Designing an antibody against Ferrous iron transport protein A

The target, Ferrous iron transport protein A: MTLRDIKIGGKCKISCIKLRDDTARRLEMLGLTQKTPVQLLNKKKSGAVIVKVRGTRFAFGREIAEGIEVSED

The starting Fv, numbered sequentially along each chain: VH: QVQLPESGPRLVKPSETLSLTCSVSGESISSGDAQYTWIRQHPGKGLEWIGNILNPRFINYSPSLKTRLTISIDTSKNQFYLRLNSATAADTAVYYCARDVLTIDPKSNDPERNVVWGQGTTVTVSS VL: DIVMTQSPLSLPVTPGEPASISCRSSQSLQISSGNAFLDWYLQKPGQSPQLLIYLLSNRASGVPDRFSGSGSGTYFTLKISRVEAEDVGVYYCMQTLEDHYTFGQGTKVEIK

The predicted pose of the binder on its target:
Amino acid sequence: MTLRDIKIGGKCKISCIKLRDDTARRLEMLGLTQKTPVQLLNKKKSGAVIVKVRGTRFAFGREIAEGIEVSED
Amino acid sequence: QVQLPESGPRLVKPSETLSLTCSVSGESISSGDAQYTWIRQHPGKGLEWIGNILNPRFINYSPSLKTRLTISIDTSKNQFYLRLNSATAADTAVYYCARDVLTIDPKSNDPERNVVWGQGTTVTVSS
Amino acid sequence: DIVMTQSPLSLPVTPGEPASISCRSSQSLQISSGNAFLDWYLQKPGQSPQLLIYLLSNRASGVPDRFSGSGSGTYFTLKISRVEAEDVGVYYCMQTLEDHYTFGQGTKVEIK
């Protein structure tokens, strides 16, 4: 399941990032690594999502959100 | 350009409620993309984070102010609000609102953090 | 609350020389990957604050490359490789590890 499959308010953990290597490395440098807790805060019709990682909010477009695999808590 | 003018009474009497409005222009706050924040600065002192709101489900408050503090949003007016009950002289400060979003550019995959601050409004709590 | 402690609180500088500001947190801001949930802000005289550095070492748009952030765990440093007159103001670190953020007390940088 991907980040886009989580309901608004839902909590999950990153299992892996299925994106180009340069994108995946960039996201990992921002703190999005395996087992990182994430909370979904909003979903847009475009497929973009707003998530919380610790105190930081990220806005991910559809492509990035579809490439972040997660496990539900 | 996103702009965030703060407004509200400049003088508040002790025990009354301090109420401020942040009016957002240049974007719709109903989009839910950005986090909106209240920050204050006491005379001659540093910055103090007050709280933030993404939407009515996701609000965070400073623990020291939490029992007196309400932050809310009105998407129809494109505004968000600060309400601080039981004001004291210790609440005298310049109050700022800010808009914060961190996005990942889909082409370059570079992170971009955009933080826009209002110009600030001075509130004095005094008899 | 995570307490953020800055040093020095006042930093007189000479233009053209390097400057360094430290920030210590009461608990680790570092999680996996070596990232830290630590931002730096500058408030120039008479202005609203502006973001300089976010998430440890990322420069915000338009911030000159003479500004750099580093550190790990509970100890962090903002460096200005070559101070310019326009760099005067008060610098703040801020933690974003928790939902309720906290600022350091600020470091006033001024030309001596």

All structures and outcomes here are computed predictions rather than measurements.

In the first round, would you keep or drop heavy-chain D110Q and P111D with light-chain E98Q? Drop them; predicted binding suffers. Heavy-chain Asp110 forms a salt bridge with target Arg26, and Pro111 rests against target Arg26 and Leu30. Neither replacement holds a contact, probably because glutamine lacks the charge and aspartate suits a leucine surface poorly. Light-chain position 98 only grazes the target either way.

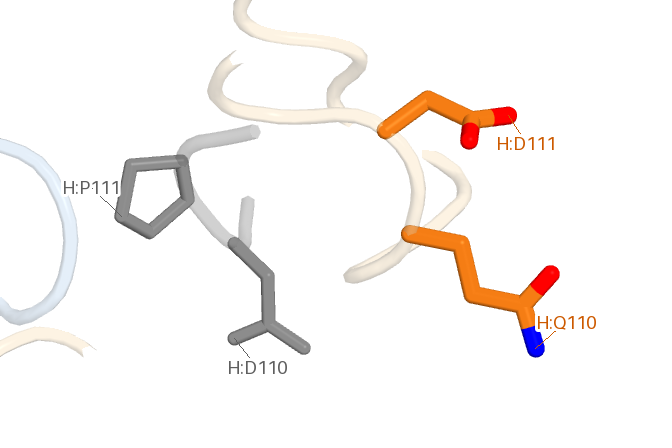
Heavy-chain P111D and D110Q, with the old binder overlaid on the new pose and old side chains gray, new ones orange and target residues blue, though none is near enough to draw here. Dashes in these pictures mark polar contacts in a single prediction; the discussion ignores those that don't recur across predictions.

State whether heavy-chain F58M and L102R with light-chain Y101E are favourable or unfavourable for binding. Strongly unfavourable, the prediction says. In the starting design, still the current lead, heavy-chain Phe58 covers target Ile8, Gly9 and Leu41, heavy-chain Leu102 lies against target Phe58, and light-chain Tyr101 hydrogen-bonds to the target Gly55 backbone. The variant cannot be placed reliably, so there are no new contacts to compare.

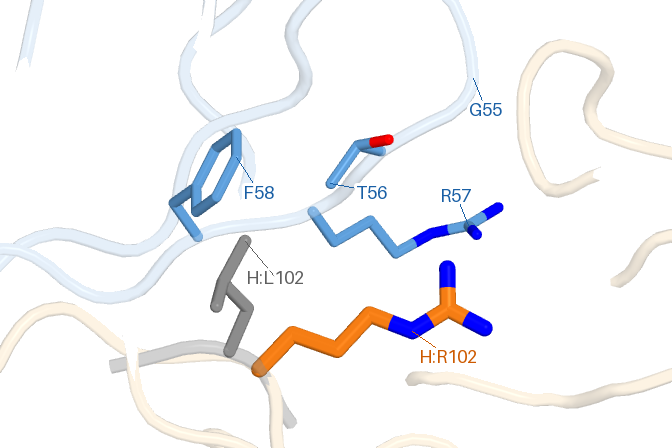
Heavy-chain L102R with target Gly55, Thr56, Arg57 and Phe58.

Would light-chain F37M and L97P be a gain or a loss for binding? A predicted loss. The Phe37 ring spans target Val53, Arg54 and Thr56, whereas methionine reaches only Arg54. Leu97 makes a backbone hydrogen bond with target Gly55, which disappears with proline, as does that of light-chain Thr96. Proline has no amide hydrogen and restricts the backbone, which may spoil this pairing.

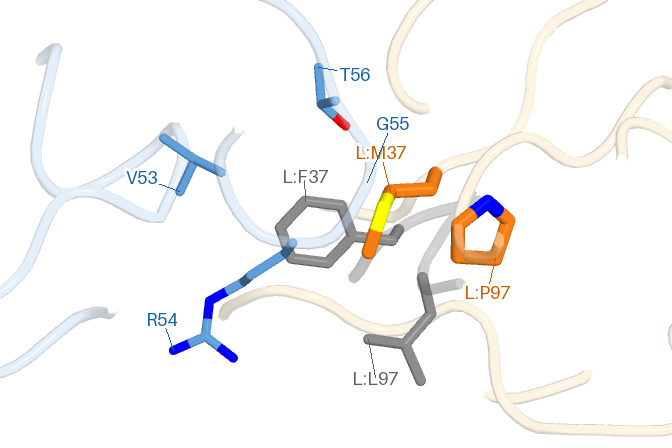
Light-chain F37M and L97P with target Val53, Arg54, Gly55 and Thr56.

Would you keep or drop heavy-chain S31A with F58I? Drop the pair; modelled binding weakens. Position 31 only brushes the target before and after. Ile58 touches target Gln39 instead of Ile8, Gly9 and Leu41, suggesting that a short, branched side chain cannot cover the patch as a flat ring does.

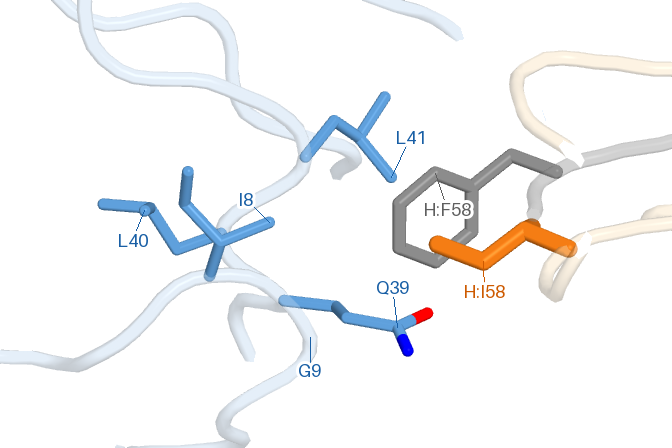
Heavy-chain F58I with target Ile8, Gly9, Gln39 and Leu41.

Are light-chain S33A and Y101N favourable or unfavourable? Unfavourable, as computed. Ser33 and Tyr101 hydrogen-bond to the target backbone at Glu28 and Gly55 respectively, and neither replacement keeps a lasting contact. Alanine has no hydroxyl, and asparagine is probably too short. Light-chain Asp99 also loses its salt bridge to target Arg57.

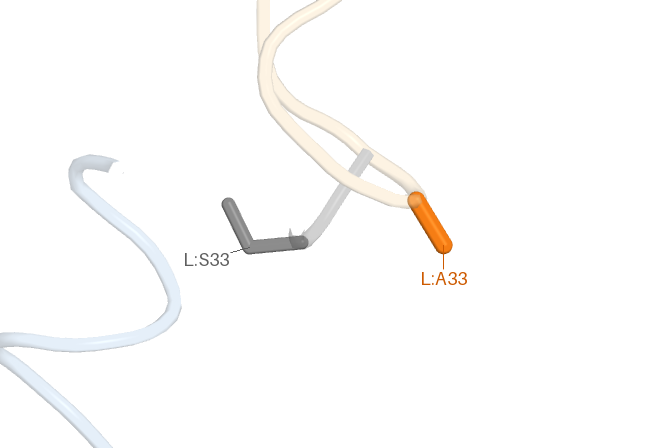
Light-chain S33A, with the old binder overlaid on the new pose and no target residue near enough to draw.

Would heavy-chain P106D and P111L, both in CDR-H3, be a gain or a loss? A predicted gain, and this variant becomes the current lead. Pro106 has no stable contact, but Asp106 hydrogen-bonds to the backbone of target Arg62, Glu63 and Ile64. A carboxylate suits the exposed amides at the start of a helix, which may outweigh the nearby negative charge of Glu63. Leu111 keeps a nonpolar contact with target Leu30, and either change could contribute.

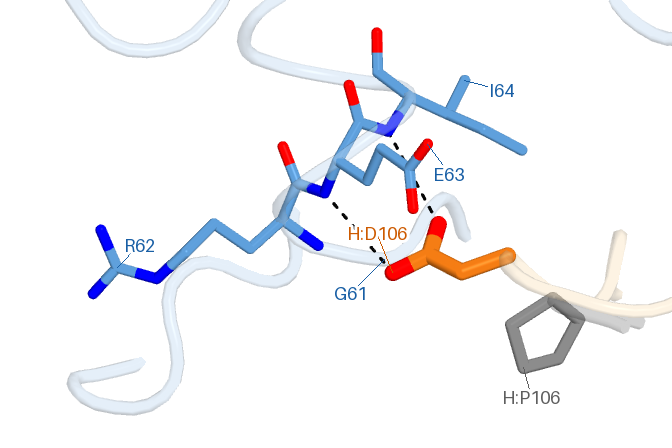
Heavy-chain P106D with target Gly61, Arg62, Glu63 and Ile64.

Would you keep or drop heavy-chain R57D and N109S with light-chain D99E? Drop them; binding is expected to suffer. In the current lead, heavy-chain Arg57 lies against target Ile8 and bonds to its backbone, contacts the shorter aspartate cannot match. Ser109 keeps the hydrogen bond to target Thr23 but loses the one to Asp22. Glu99 preserves the salt bridge with target Lys52, so the heavy-chain changes look the likelier cause.

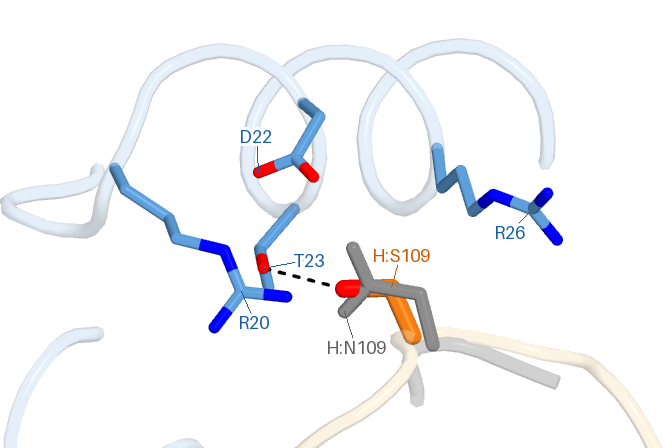
Heavy-chain N109S with target Arg20, Asp22, Thr23 and Arg26.

State whether heavy-chain G32A with light-chain S32I and Y101S is favourable. It is very unfavourable in the prediction. Heavy-chain Ala32 loses the backbone hydrogen bond that glycine makes to target Asn42, and light-chain Ser101 gives up the tyrosine's hold on target Gly55. Light-chain Ile32 finds target Met29, but this apparently does not compensate.

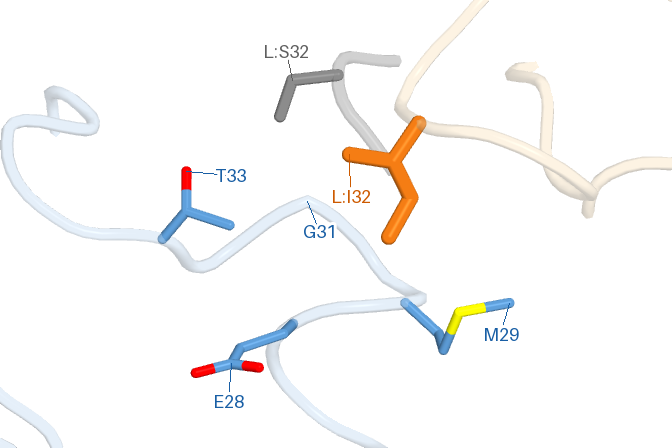
Light-chain S32I with target Glu28, Met29, Gly31 and Thr33.

Would heavy-chain I104L and N109G be a gain or a loss? A modelled gain, giving a new current lead. Leu104 touches target Leu27 rather than Leu30, while keeping Phe60, Ile64 and the backbone bond to Ala59. Gly109 gives up the asparagine's bonds to target Asp22 and Thr23 but keeps its backbone bond to Arg26, and heavy-chain Asp110 regains a salt bridge there. A better nonpolar fit or a more flexible loop could be responsible.

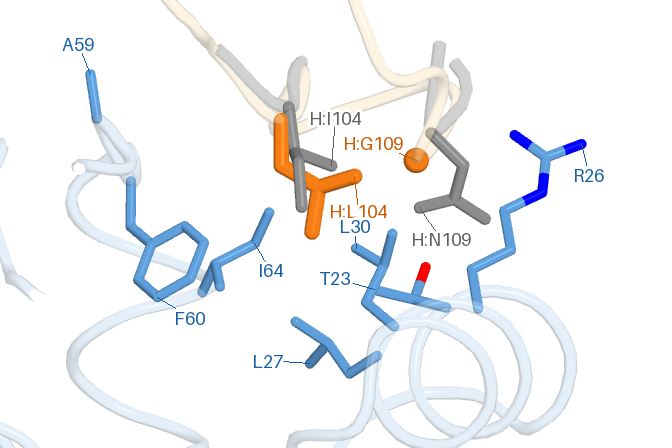
Heavy-chain I104L and N109G with target Thr23, Arg26, Leu27, Leu30, Phe60 and Ile64.

Would you keep or drop heavy-chain F58W with T103S in the next round? Drop them; predicted binding falls. Trp58 adds contact with target Gln39 and a hydrogen bond to the Leu41 backbone, but leaves Ile8. Ser103 touches target Ala59 just as threonine does. The larger ring may fit less well, though the contacts do not settle it.

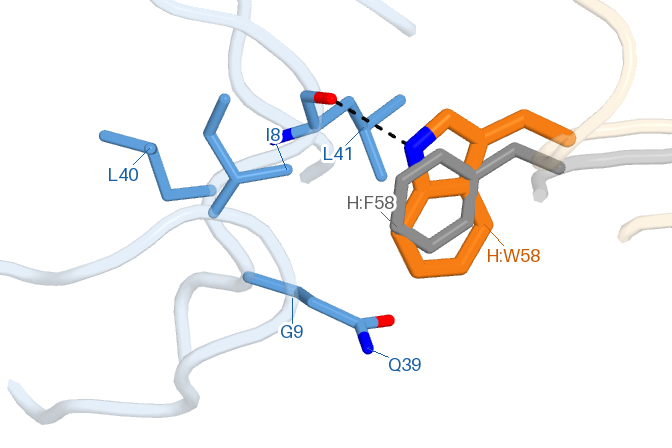
Heavy-chain F58W with target Ile8, Gly9, Gln39 and Leu41.

Is heavy-chain L54I with light-chain L97I and Y101F favourable or unfavourable? Sharply unfavourable, as modelled. Heavy-chain Leu54 sits on target Leu41 and Ile50, and isoleucine abandons both for Arg57. Light-chain Ile97 keeps the leucine's contacts, while Phe101 still touches target Gly55 but has no hydroxyl to bond with it. Even conservative changes can remove a specific interaction.

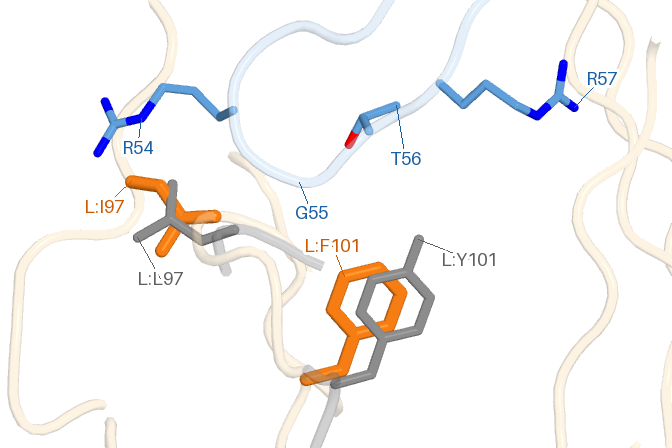
Light-chain L97I and Y101F with target Arg54, Gly55, Thr56 and Arg57.

Would heavy-chain S31E and L54W be a gain or a loss? A large predicted loss. Glu31, like serine, hardly meets the target, and Trp54 still touches target Leu41 and Ile50. Nearby, however, heavy-chain Gly32 loses its bond to target Asn42 and heavy-chain Phe58 leaves target Ile8. The bulky indole may crowd its neighbours.

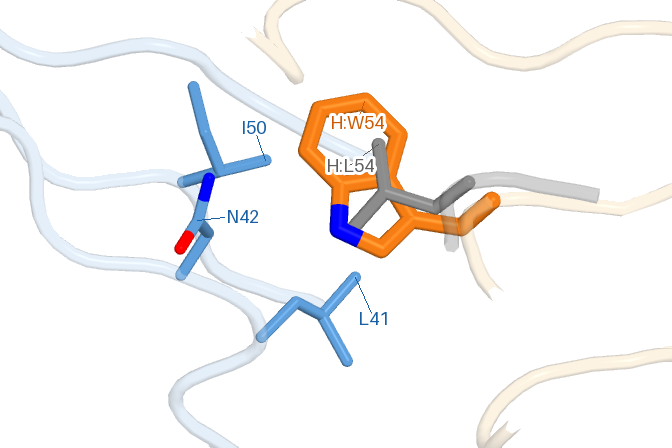
Heavy-chain L54W with target Leu41, Asn42 and Ile50.

Would you keep or drop heavy-chain S31R with L111I? Either way; predicted binding hardly shifts, and the current lead stays. Arg31 gains a hydrogen bond to target Lys44 through its own backbone. Ile111 keeps target Leu30 but loses the leucine's contact with target Phe58. These effects may cancel, or both may be small.

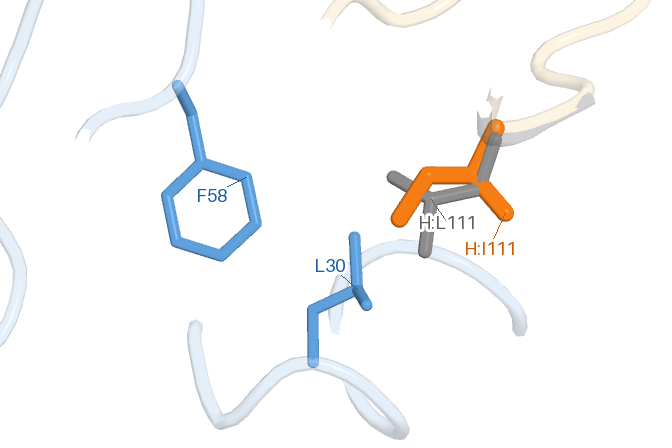
Heavy-chain L111I with target Leu30 and Phe58.

State whether heavy-chain L104Y, D105N and D106S are favourable or unfavourable. Neither; they look neutral in the prediction and are not carried forward. Tyr104 keeps all the leucine's contacts, suggesting room for a ring. Position 105 goes from grazing target Ile64 to no steady contact. Ser106 touches Ile64 but loses the aspartate's bonds to the target backbone, so those bonds are dispensable in this combination.

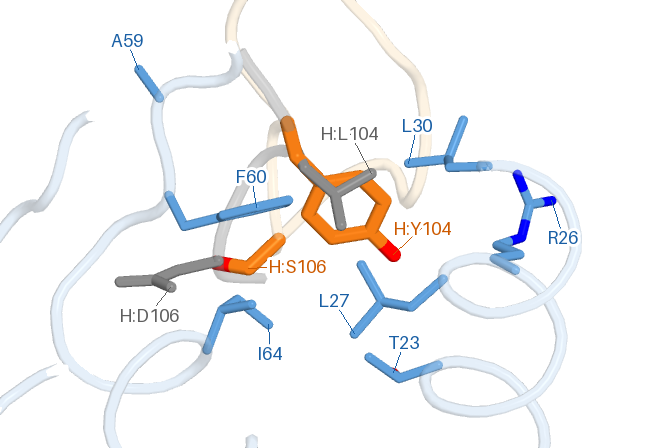
Heavy-chain L104Y and D106S with target Leu27, Leu30, Ala59, Phe60 and Ile64.

Would heavy-chain L104I and G109L be a gain or a loss? A computed loss. Ile104 shifts back from target Leu27 to Leu30. Leu109 adds contact with target Thr23 and Arg26, yet heavy-chain Asp106 loses part of its hold on target Glu63 and Ile64. Extra bulk at 109 may displace the loop, though the return to isoleucine could also matter.

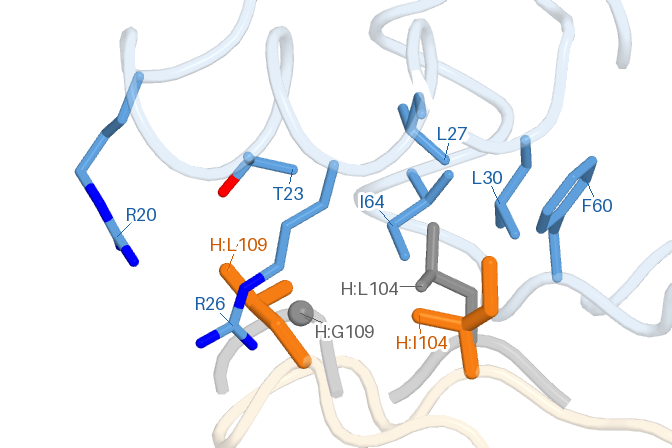
Heavy-chain L104I and G109L with target Thr23, Arg26, Leu27, Leu30, Phe60 and Ile64.

Would you keep or drop heavy-chain F58Y with D106N? Drop them; modelled binding suffers badly. Tyr58 bonds to the target Gly9 backbone but loses the ring's nonpolar contact with Ile8 and Gly9. Asn106 stays beside target Gly61 and Glu63 without the aspartate's backbone bonds. Since the Ser106 variant tolerates losing those bonds, the tyrosine is suspect, though it is not tested alone.

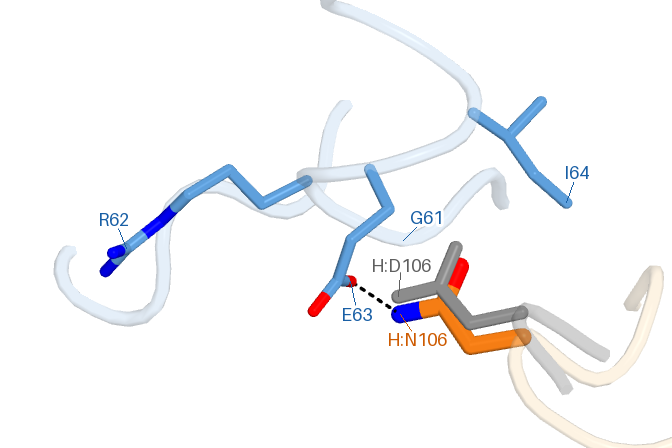
Heavy-chain D106N with target Gly61, Arg62, Glu63 and Ile64.

Are heavy-chain D100K and G109I favourable or unfavourable? Highly unfavourable, by prediction. Position 100 has no steady target contact with either charge, and Ile109 adds contact with target Arg26. Meanwhile heavy-chain Leu104 loses target Leu27 and Ile64, and heavy-chain Leu54 loses target Ile50. The charge reversal or the branched side chain may reshape CDR-H3.

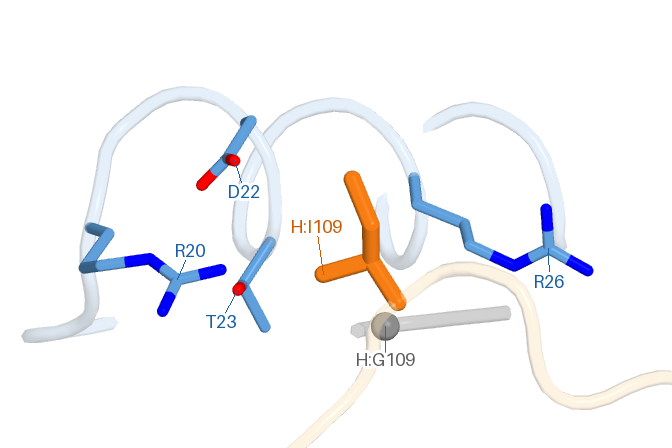
Heavy-chain G109I with target Arg20, Asp22, Thr23 and Arg26.

Would heavy-chain N114T with light-chain I31V and G34R be a gain or a loss? A predicted gain, and all three are kept. Heavy-chain position 114 stays off the target, and light-chain Val31 touches target Gly31 as isoleucine does. Light-chain Arg34 reaches target Met29, plausibly with its long aliphatic stem, where glycine makes no contact. Light-chain Phe37 also gains target Phe58, and Thr96 adds a backbone bond with target Thr56. No single change can be credited.

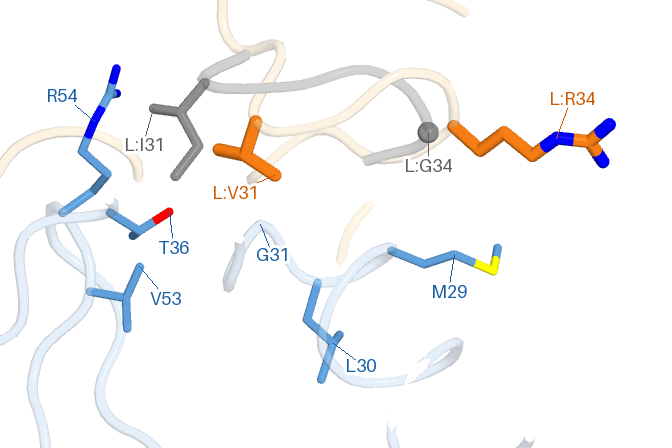
Light-chain I31V and G34R with target Met29, Leu30, Gly31 and Arg54.

The best design overall carries heavy-chain I104L, P106D, N109G, P111L and N114T with light-chain I31V and G34R. Its interface is modelled with confidence, and it is predicted to bind far better than the start.

Its sequence: VH: QVQLPESGPRLVKPSETLSLTCSVSGESISSGDAQYTWIRQHPGKGLEWIGNILNPRFINYSPSLKTRLTISIDTSKNQFYLRLNSATAADTAVYYCARDVLTLDDKSGDLERTVVWGQGTTVTVSS VL: DIVMTQSPLSLPVTPGEPASISCRSSQSLQVSSRNAFLDWYLQKPGQSPQLLIYLLSNRASGVPDRFSGSGSGTYFTLKISRVEAEDVGVYYCMQTLEDHYTFGQGTKVEIK

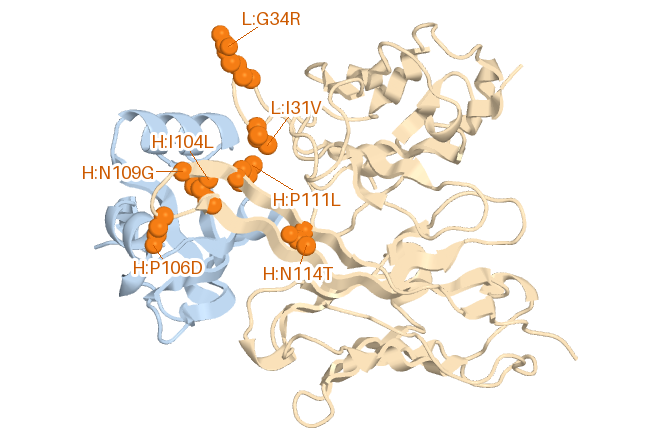
The final complex, with the target pale blue, the binder pale orange and side chains that differ from the start as orange spheres.

For this target, the predictions favor nonpolar CDR-H3 side chains against Leu27, Leu30, Phe58, Phe60 and Ile64: leucine at heavy-chain 102, 104 and 111, with tyrosine at 104 and isoleucine at 111 tolerated in the combinations tried. They favor flexible glycine at heavy-chain 109, and aspartate at 106 against the helix beginning at target Arg62, although serine can stand in. Around target Leu41, they favor heavy-chain Leu54 and Phe58, since every variant replacing either fares worse.

On the light chain, they favor the Phe37 ring over target Val53, Arg54 and Thr56, backbone pairing from Thr96 and Leu97, and Tyr101 with its hydroxyl at target Gly55. Arg34 beside target Met29 may help too, and heavy-chain Asp33 and light-chain Asp99 supply acidic partners for target Lys44 and Lys52. Changes to avoid, with the caution that each is tested alongside others, include bulk at heavy-chain 109, aspartate at heavy-chain 111, lysine at heavy-chain 100, proline at light-chain 97 and any of the tested replacements for light-chain Tyr101.